The target is a GspD-like N0 domain-containing protein from a Bdellovibrionales bacterium.

Target sequence: MKNAFKISLLLVCFLSINVYASKKFDFSFKEKNILNVLSEYSEKTGTQFIVSPAVRGKISIIFPEEVTKEQAFNALSTSLALNGYTTIKEGESLKVLPARVAQRSNLEIYDSLPPAQPERMITYIYKLKTRSAEEIFKNLRMLNSKDGETQVDAKSKSLIFTDWVTNIQRIHHLLAKLDK

Starting binder: DDLQEEFRELLEAFRELFKDKSSDEEELRELMNRLIEVYFKIIDNGGEPENEDEFDEYLEAVFKR

Modelled complex:
Amino acid sequence: MKNAFKISLLLVCFLSINVYASKKFDFSFKEKNILNVLSEYSEKTGTQFIVSPAVRGKISIIFPEEVTKEQAFNALSTSLALNGYTTIKEGESLKVLPARVAQRSNLEIYDSLPPAQPERMITYIYKLKTRSAEEIFKNLRMLNSKDGETQVDAKSKSLIFTDWVTNIQRIHHLLAKLDK
Amino acid sequence: DDLQEEFRELLEAFRELFKDKSSDEEELRELMNRLIEVYFKIIDNGGEPENEDEFDEYLEAVFKR
């Protein structure tokens, strides 16, 4: 009696947790309007979007099976980035806007290297260990994406990058070679 | 592999251009950009770029001027 009750309670909790945590859905599209894809993601996940009127175009996303919310968002973010659009969290909503406009927005600021996904515009602050910022700053701009920018804070001996997070990871890799 | 061969050829081209005192600084930067592109393609495919010490030397030469 007691062991059967305990096993039944654990099973119910286990099933509830697993169902909630493992929710998956279809998120594959062929040449579908970006606004329609955003609308479908919003309906399936409850995510609120605020979309710039400049957002246009079509995307294709191909998954062999159903995906989680995180997997769908990583693919969506990469597809938006291929079209030059980034997401910015603003309160409970995600803004979708051109990356070059986002440079002048309140981007997330990182002082340690974040993961490469979701693909988005960010600000990354790199504190130099051994080199003067002025010494290498001029040529670092060649590593920027077309949407990126590099600034120097001479007082803090820091470089400030605004760019796609995947490009910032590449820039960081090369900086580690240069700042020995 | 094709990426490693391309990387090797770009290193050779950079080496020749870098030895020439009259070389255009813009040409060196363009070649370094192509080197960097292939470098990361090799890494993204799970490989290790051959002659990385030579690449590092050239990277320093371009970026510390």
């Amino acid at each position: 009696m007691k062991n059967a009750f305990k096993i039944s309670l654990l099973l119910v909790c286990f099933l509830s947790i697993n169902v909630y945590a493992s929710k998956k859905f279809d998120f594959s599209f062929k040449e579908k309007n970006i606004l329609n894809v955003l609308s479908e993601y919003s309906e399936k996940t409850g995510t609120q979007f605020i979309v710039s009127p400049a957002v246009r175009g079509k995307i294709s996303i191909i998954f062999p099976e159903e995906v989680t919310k995180e997997q769908a968002f990583n693919a969506l973010s990469t597809s938006l980035a291929l079209n030059g659009y980034t997401t910015i969290k603003e309160g409970e909503s995600l803004k979708v806007l051109p990356a070059r406009v986002a440079q002048r927005s309140n981007l997330e600021i990182y002082d340690s290297l974040p993961p490469a996904q979701p693909e988005r515009m960010i600000t990354y602050i790199y504190k130099l260990k051994t080199r003067s910022a002025e010494e290498i700053f001029k040529n670092l701009r060649m590593l920027n994406s077309k949407d990126g920018e590099t600034q120097v804070d001479a007082k803090s001996k820091s470089l400030i990058f605004t760019d796609w997070v995947t490009n910032i990871q590449r820039i960081h890799h090369l900086l580690a070679k240069l700042d020995k | 592999d094709d990426l490693q061969e391309e990387f090797r050829e770009l290193l050779e081209a950079f080496r020749e251009l870098f030895k020439d005192k009259s070389s255009d600084e813009e040409e060196l930067r363009e070649l370094m950009n192509r080197l960097i592109e292939v470098y990361f393609k090799i890494i993204d495919n799970g490989g290790e770029p051959e002659n990385e010490d030579e690449f590092d030397e050239y990277l320093e030469a371009v970026f510390k001027r």

Every structure here is computed, and every statement about binding is inferred from those models, with nothing measured.

## Mutant 1

Let's take the starting binder as our template and change F to R at position 40. This is predicted to be strongly deleterious. The binder's F40, on its second helix, lies against target residues R170, H173 and L174, and with arginine there, no reliable complex emerges. Plausibly, a positive charge is a poor substitute for a nonpolar ring so close to the target's R170.

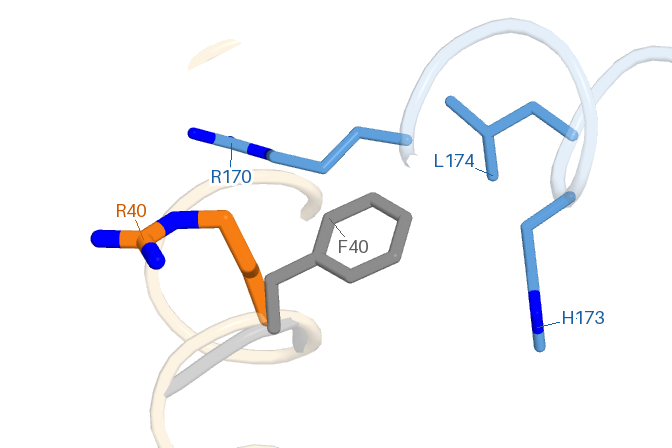
F to R at position 40, overlaid on the template's pose, with the old side chain gray, the new one orange, and target R170, H173 and L174 blue. These views use one predicted model apiece and draw its polar contacts as dashes; the text follows the consensus of the predictions, so the two can differ.

## Mutant 2

Now we change L to Y at position 59 and R to Q at position 65. The pair is predicted to be highly deleterious. L59, on the binder's third helix, nestles against target L174, K177 and L178, while the terminal R65 only grazes target N139. The mutant cannot be placed with confidence. We might suspect the bulkier tyrosine, though the two changes aren't separated.

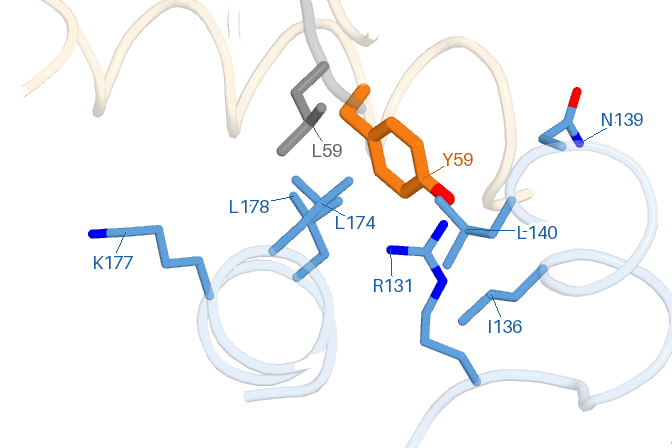
L to Y at position 59, with target residues including L174, K177 and L178.

## Mutant 3

Here we have R to D at position 29, F to W at 40, I to Q at 43 and F to Q at 55. Together they are predicted to be severely deleterious. In the template, R29 rests on target M142, F40 and F55 share target L174, and I43 brushes target H173. Enlarging one ring and swapping the other for a polar group may spoil that packing, but the mutant's placement is too uncertain to tell.

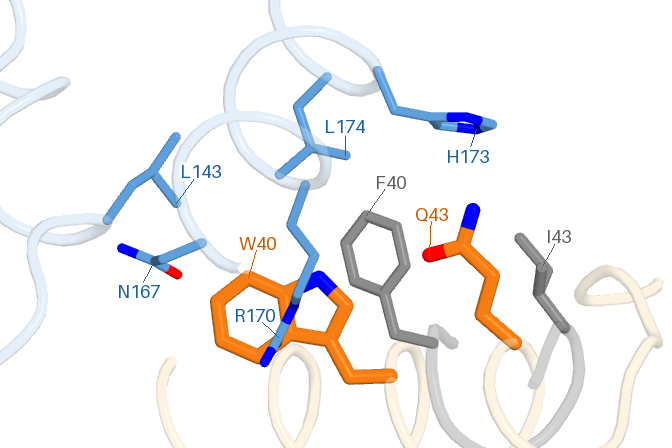
F to W at position 40 and I to Q at 43, overlaid on the template's pose near target R170, H173 and L174.

## Mutant 4

What about F to L at position 40, alone? That is predicted to be strongly deleterious, and no dependable arrangement is found. Leucine keeps the hydrophobic character, so that property by itself seems insufficient. Target R170, H173 and L174 appear to need the reach and flat face of phenylalanine.

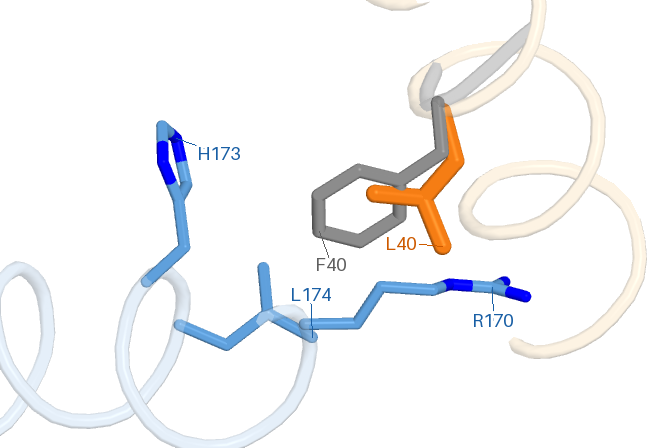
F to L at position 40, superimposed on the template's pose beside target R170, H173 and L174.

## Mutant 5

Changing E to D at position 60 and F to W at position 63 is predicted to be deleterious. Both sit on the third helix, and either acid at 60 forms a salt bridge with target R131. The binder's F63 fits among target N139, L140, M142, L143 and L178. Tryptophan reaches target L174 but lets go of M142, as do the binder's M32 and N33. Perhaps the larger ring disturbs how the helices sit.

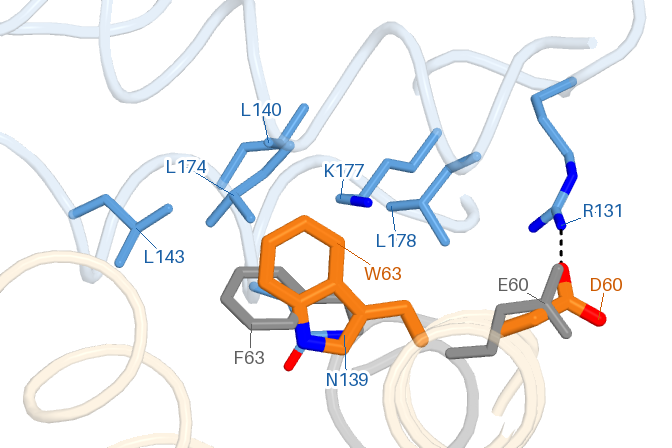
F to W at position 63 and E to D at 60, with target residues including R131, L140 and L178.

## Mutant 6

Next come I to V at position 36, E to Q at 52, L to Q at 59 and F to L at 63. The predicted effect is heavily deleterious, with no trustworthy complex. In the template, I36, L59 and F63 cover target leucines, and E52 pairs with target K177. Less nonpolar bulk and a missing charge could both contribute.

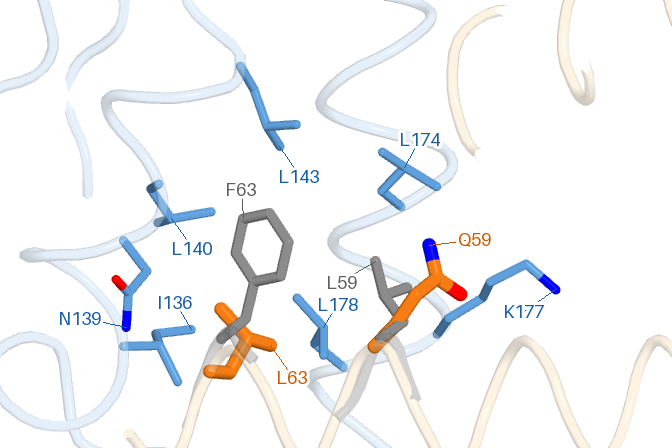
F to L at position 63 and L to Q at 59, overlaid on the template's pose near target L140, L143, L174 and L178.

## Mutant 7

K to Q at position 64 is predicted to be neutral. The binder's K64, at the end of the third helix, lies against target R131, positive beside positive. Glutamine removes that charge but only skims target R131 and E135. The relief and the lost packing may cancel, and we keep the template.

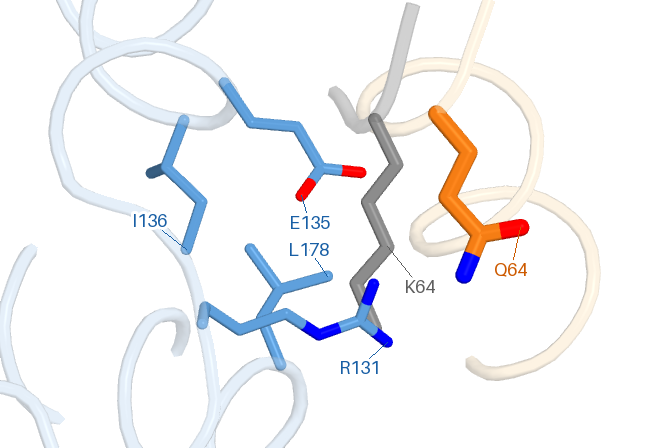
K to Q at position 64, with target R131, E135, I136 and L178.

## Mutant 8

Reversing a charge, E to K at position 52, is predicted to be deleterious. On the third helix, E52 makes a salt bridge with target K177. Lysine hardly reaches that residue, and the binder's F55 also comes away from target L174. This suggests that an acid suits the approach to the target's lysine.

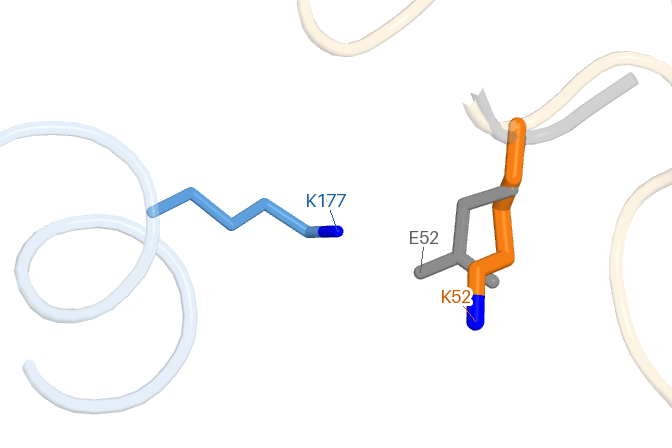
E to K at position 52, beside target K177.

## Mutant 9

With K to R at position 64, the prediction is neutral, so the template stands. Arginine no longer packs against target R131, yet still holds a positive charge near it. Apparently this edge of the interface tolerates several side chains.

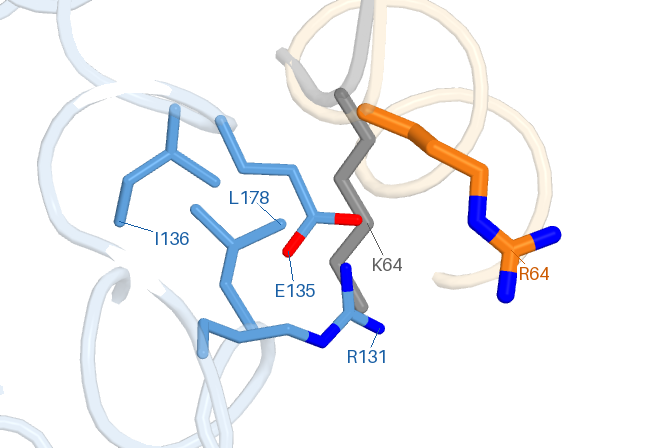
K to R at position 64, with target R131, E135, I136 and L178.

## Mutant 10

Now take E to D at position 60 by itself. It is predicted to be beneficial, and this mutant becomes the template. The salt bridge to target R131 is there before and after, so that contact alone doesn't explain the gain. A shorter acid may give up less flexibility in making it. We can also infer that tryptophan was the likelier problem in mutant 5.

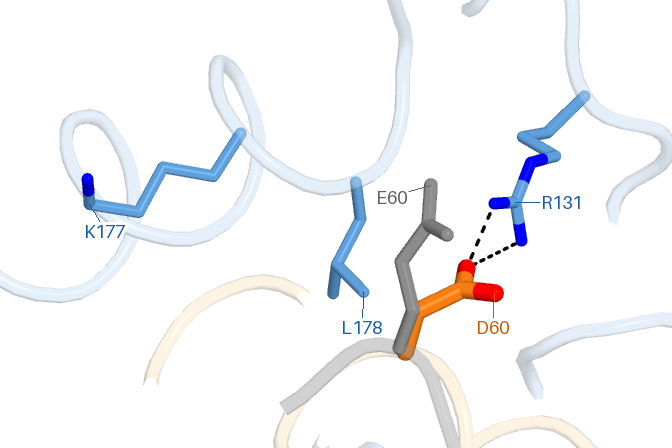
E to D at position 60, with target R131, K177 and L178.

## Mutant 11

On that template, F to Q at position 18 and F to M at position 63 are predicted to be strongly deleterious. Position 18, on the first helix, has no lasting contact with the target either way. M63 keeps target N139, L140 and L178 and picks up R131, but loses I136, M142 and L143.

The second helix changes partners too. Its R29 gains target N139 and its N33 gains target R141, while M32 and N33 leave target M142, and Y39 loses its hydrogen bond to target K177. The binder seems to settle differently, and either change could be responsible.

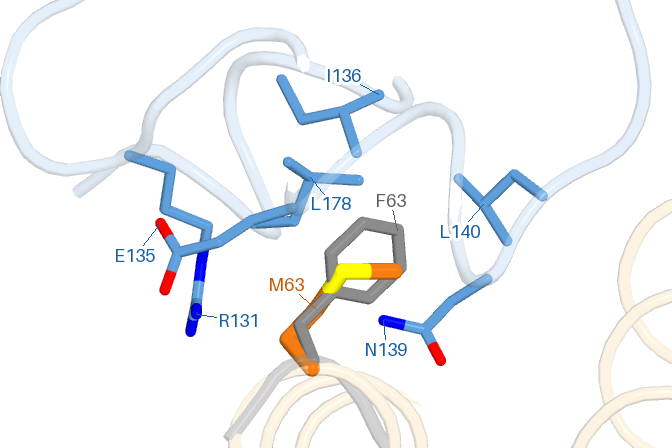
F to M at position 63, with the template overlaid on the mutant's pose near target R131, N139, L140 and L178.

## Mutant 12

We turn to N to M at position 33 and R to M at position 65. This combination is predicted to be beneficial, and both changes join the template. M33 lies against target M142 as asparagine did, plausibly offering a better nonpolar match. M65 keeps a backbone hydrogen bond to target K138 while removing a positive charge near it. The binder's L59 also gains contact with target L174. We can't divide the credit between the methionines.

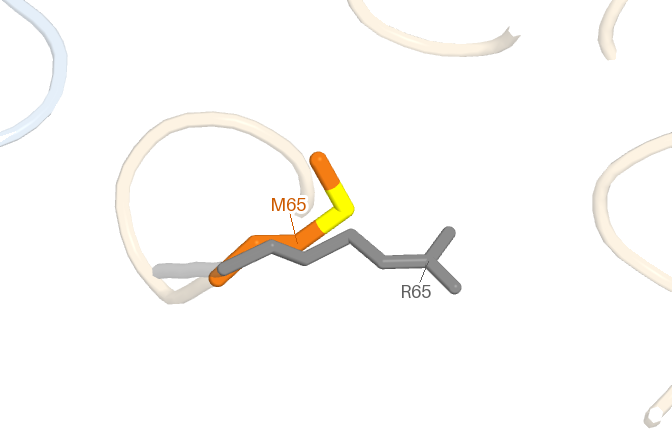
R to M at position 65, with no target residue near enough to show.

## Mutant 13

F to H at position 40, together with F to D at position 55, is predicted to be severely deleterious. Both phenylalanines touch target L174, with F40 also meeting target R170 and H173, and F55 target K177. The mutant has no convincing docked position, probably because polar replacements cover that leucine poorly.

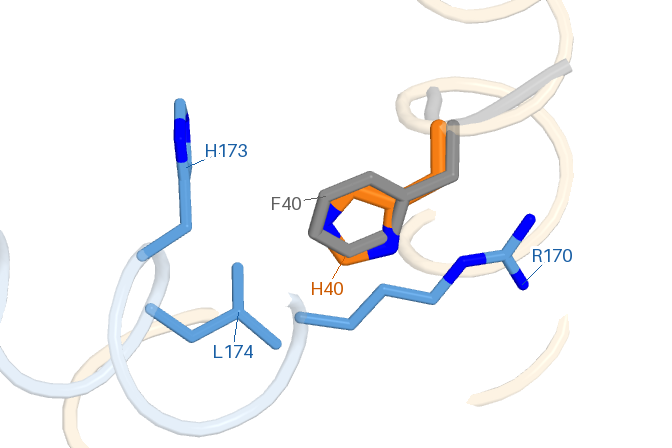
F to H at position 40, overlaid on the template's pose beside target R170, H173 and L174.

## Mutant 14

Consider Y to Q at position 39, F to D at 40, E to Y at 52 and D to E at 56. The set is predicted to be highly deleterious, leaving no reliable complex to inspect. In the template, Y39 hydrogen-bonds to target H173 and K177, and E52 and D56 both form salt bridges with that lysine. This polar network and the F40 packing are altered at once, so we can't single out a cause.

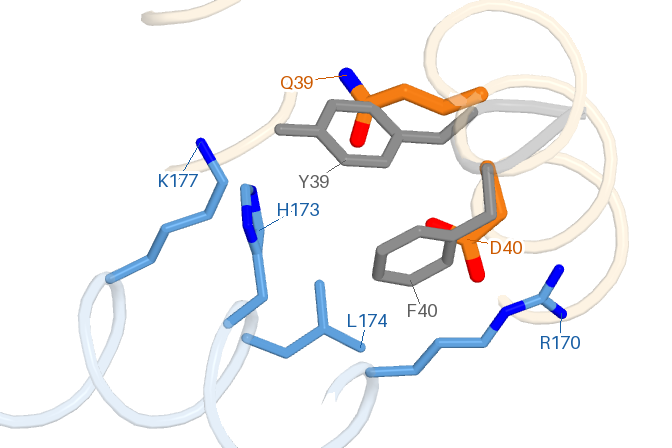
F to D at position 40 and Y to Q at 39, superimposed on the template's pose with target R170, H173, L174 and K177.

## Mutant 15

For F to L at position 40 with D to S at position 56, the prediction is strongly deleterious. L40 retains target R170 but misses H173 and L174, which fits our reading of mutant 4. S56 offers target K177 a hydrogen bond in place of a salt bridge. The binder's I36 and E52 gain packing, but its M32 and F55 lose some, and Y39 no longer hydrogen-bonds to target K177.

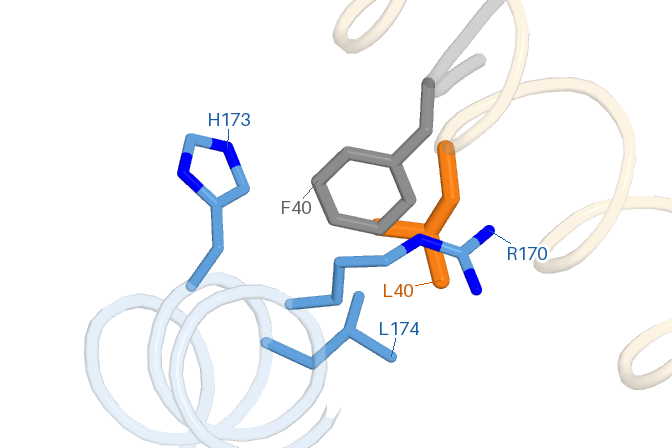
F to L at position 40, with target R170, H173 and L174.

## Mutant 16

Now we combine F to Q at position 18, K to R at 41, F to M at 63 and K to L at 64. This is predicted to be beneficial, and all four enter the template. Positions 18 and 41 make no persistent target contact. M63 gives up target I136 but holds N139, L140, M142, L143 and L178, adding a backbone hydrogen bond to N139. L64 removes the positive charge near target R131 and leans on target E135. Meanwhile the binder's D60 gains target L178, and M65 loses its bond to target K138.

Notice that the changes at 18 and 63 are those of mutant 11. Their effect seems to depend on context, which now differs at binder positions 33, 41, 64 and 65.

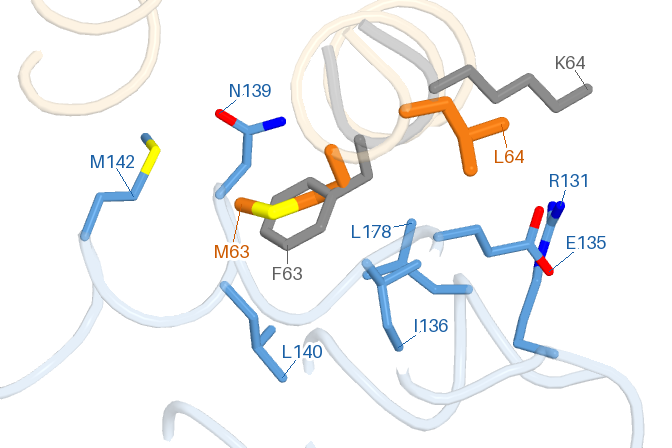
F to M at position 63 and K to L at 64, with target residues including E135, N139, M142 and L178.

## Mutant 17

Y to G at position 39 and I to L at position 43 are predicted to be heavily deleterious, and the binder's placement becomes uncertain. I43 only brushes target H173, whereas Y39 both packs against and hydrogen-bonds to target H173 and K177. Glycine is the likelier culprit, since it removes that side chain and tends to destabilize helices.

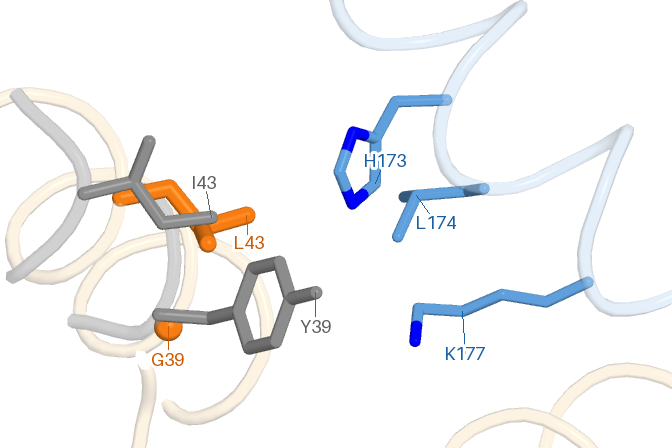
Y to G at position 39 and I to L at 43, overlaid on the template's pose with target H173, L174 and K177.

## Mutant 18

L to R at position 64 is predicted to be neutral, and the template keeps leucine. Arginine still rests on target E135 but puts a positive charge back near target R131, while the binder's M63 gains target I136. So removing that charge is unlikely to be the whole explanation for mutant 16.

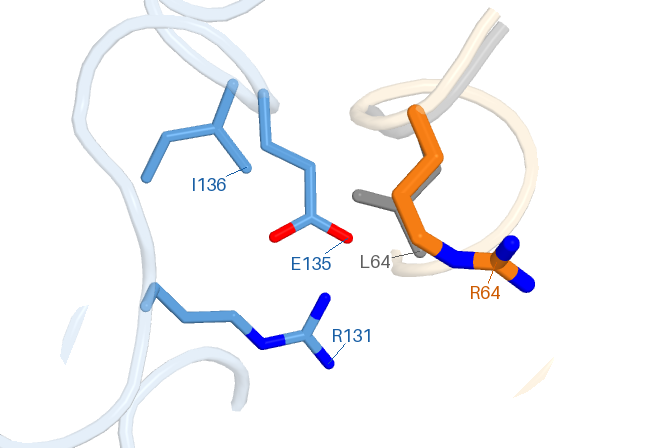
L to R at position 64, with target R131, E135 and I136.

## What the predictions favor

Our best design is mutant 16, which also carries the changes from mutants 10 and 12. Together they are predicted to be strongly beneficial relative to the start, and the interface is modelled with confidence.

Final binder: DDLQEEFRELLEAFRELQKDKSSDEEELRELMMRLIEVYFRIIDNGGEPENEDEFDEYLDAVMLM

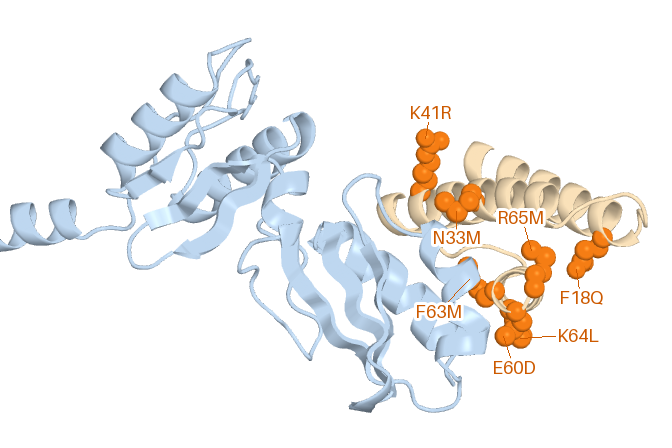
The final complex, with the target pale blue, the binder pale orange, and side chains that differ from the start as orange spheres.

So what does this target want? The predictions favor a nonpolar face built from the binder's second and third helices. Keep phenylalanine at 40, against target R170, H173 and L174, with I36, F55 and L59 around that same leucine. Binder M32 and M33 cover target M142. Position 63 needs a hydrophobic side chain that fits target L140, L143 and L178: phenylalanine, or methionine in a suitable background.

Around that face, the predictions favor matching polar groups: Y39 for target H173 and K177, acids at 52 and 56 for that lysine, and aspartate over glutamate at 60 for target R131. In the final model, binder D44 also pairs with target R170, and the binder's end makes backbone hydrogen bonds with target N139. Position 64 is forgiving.

What the predictions advise against is replacing the binder's F40 or reversing the charge at 52. With less certainty, because these changes came with others, they also disfavor losing Y39, putting polar residues at 55 or 59, and placing tryptophan at 63.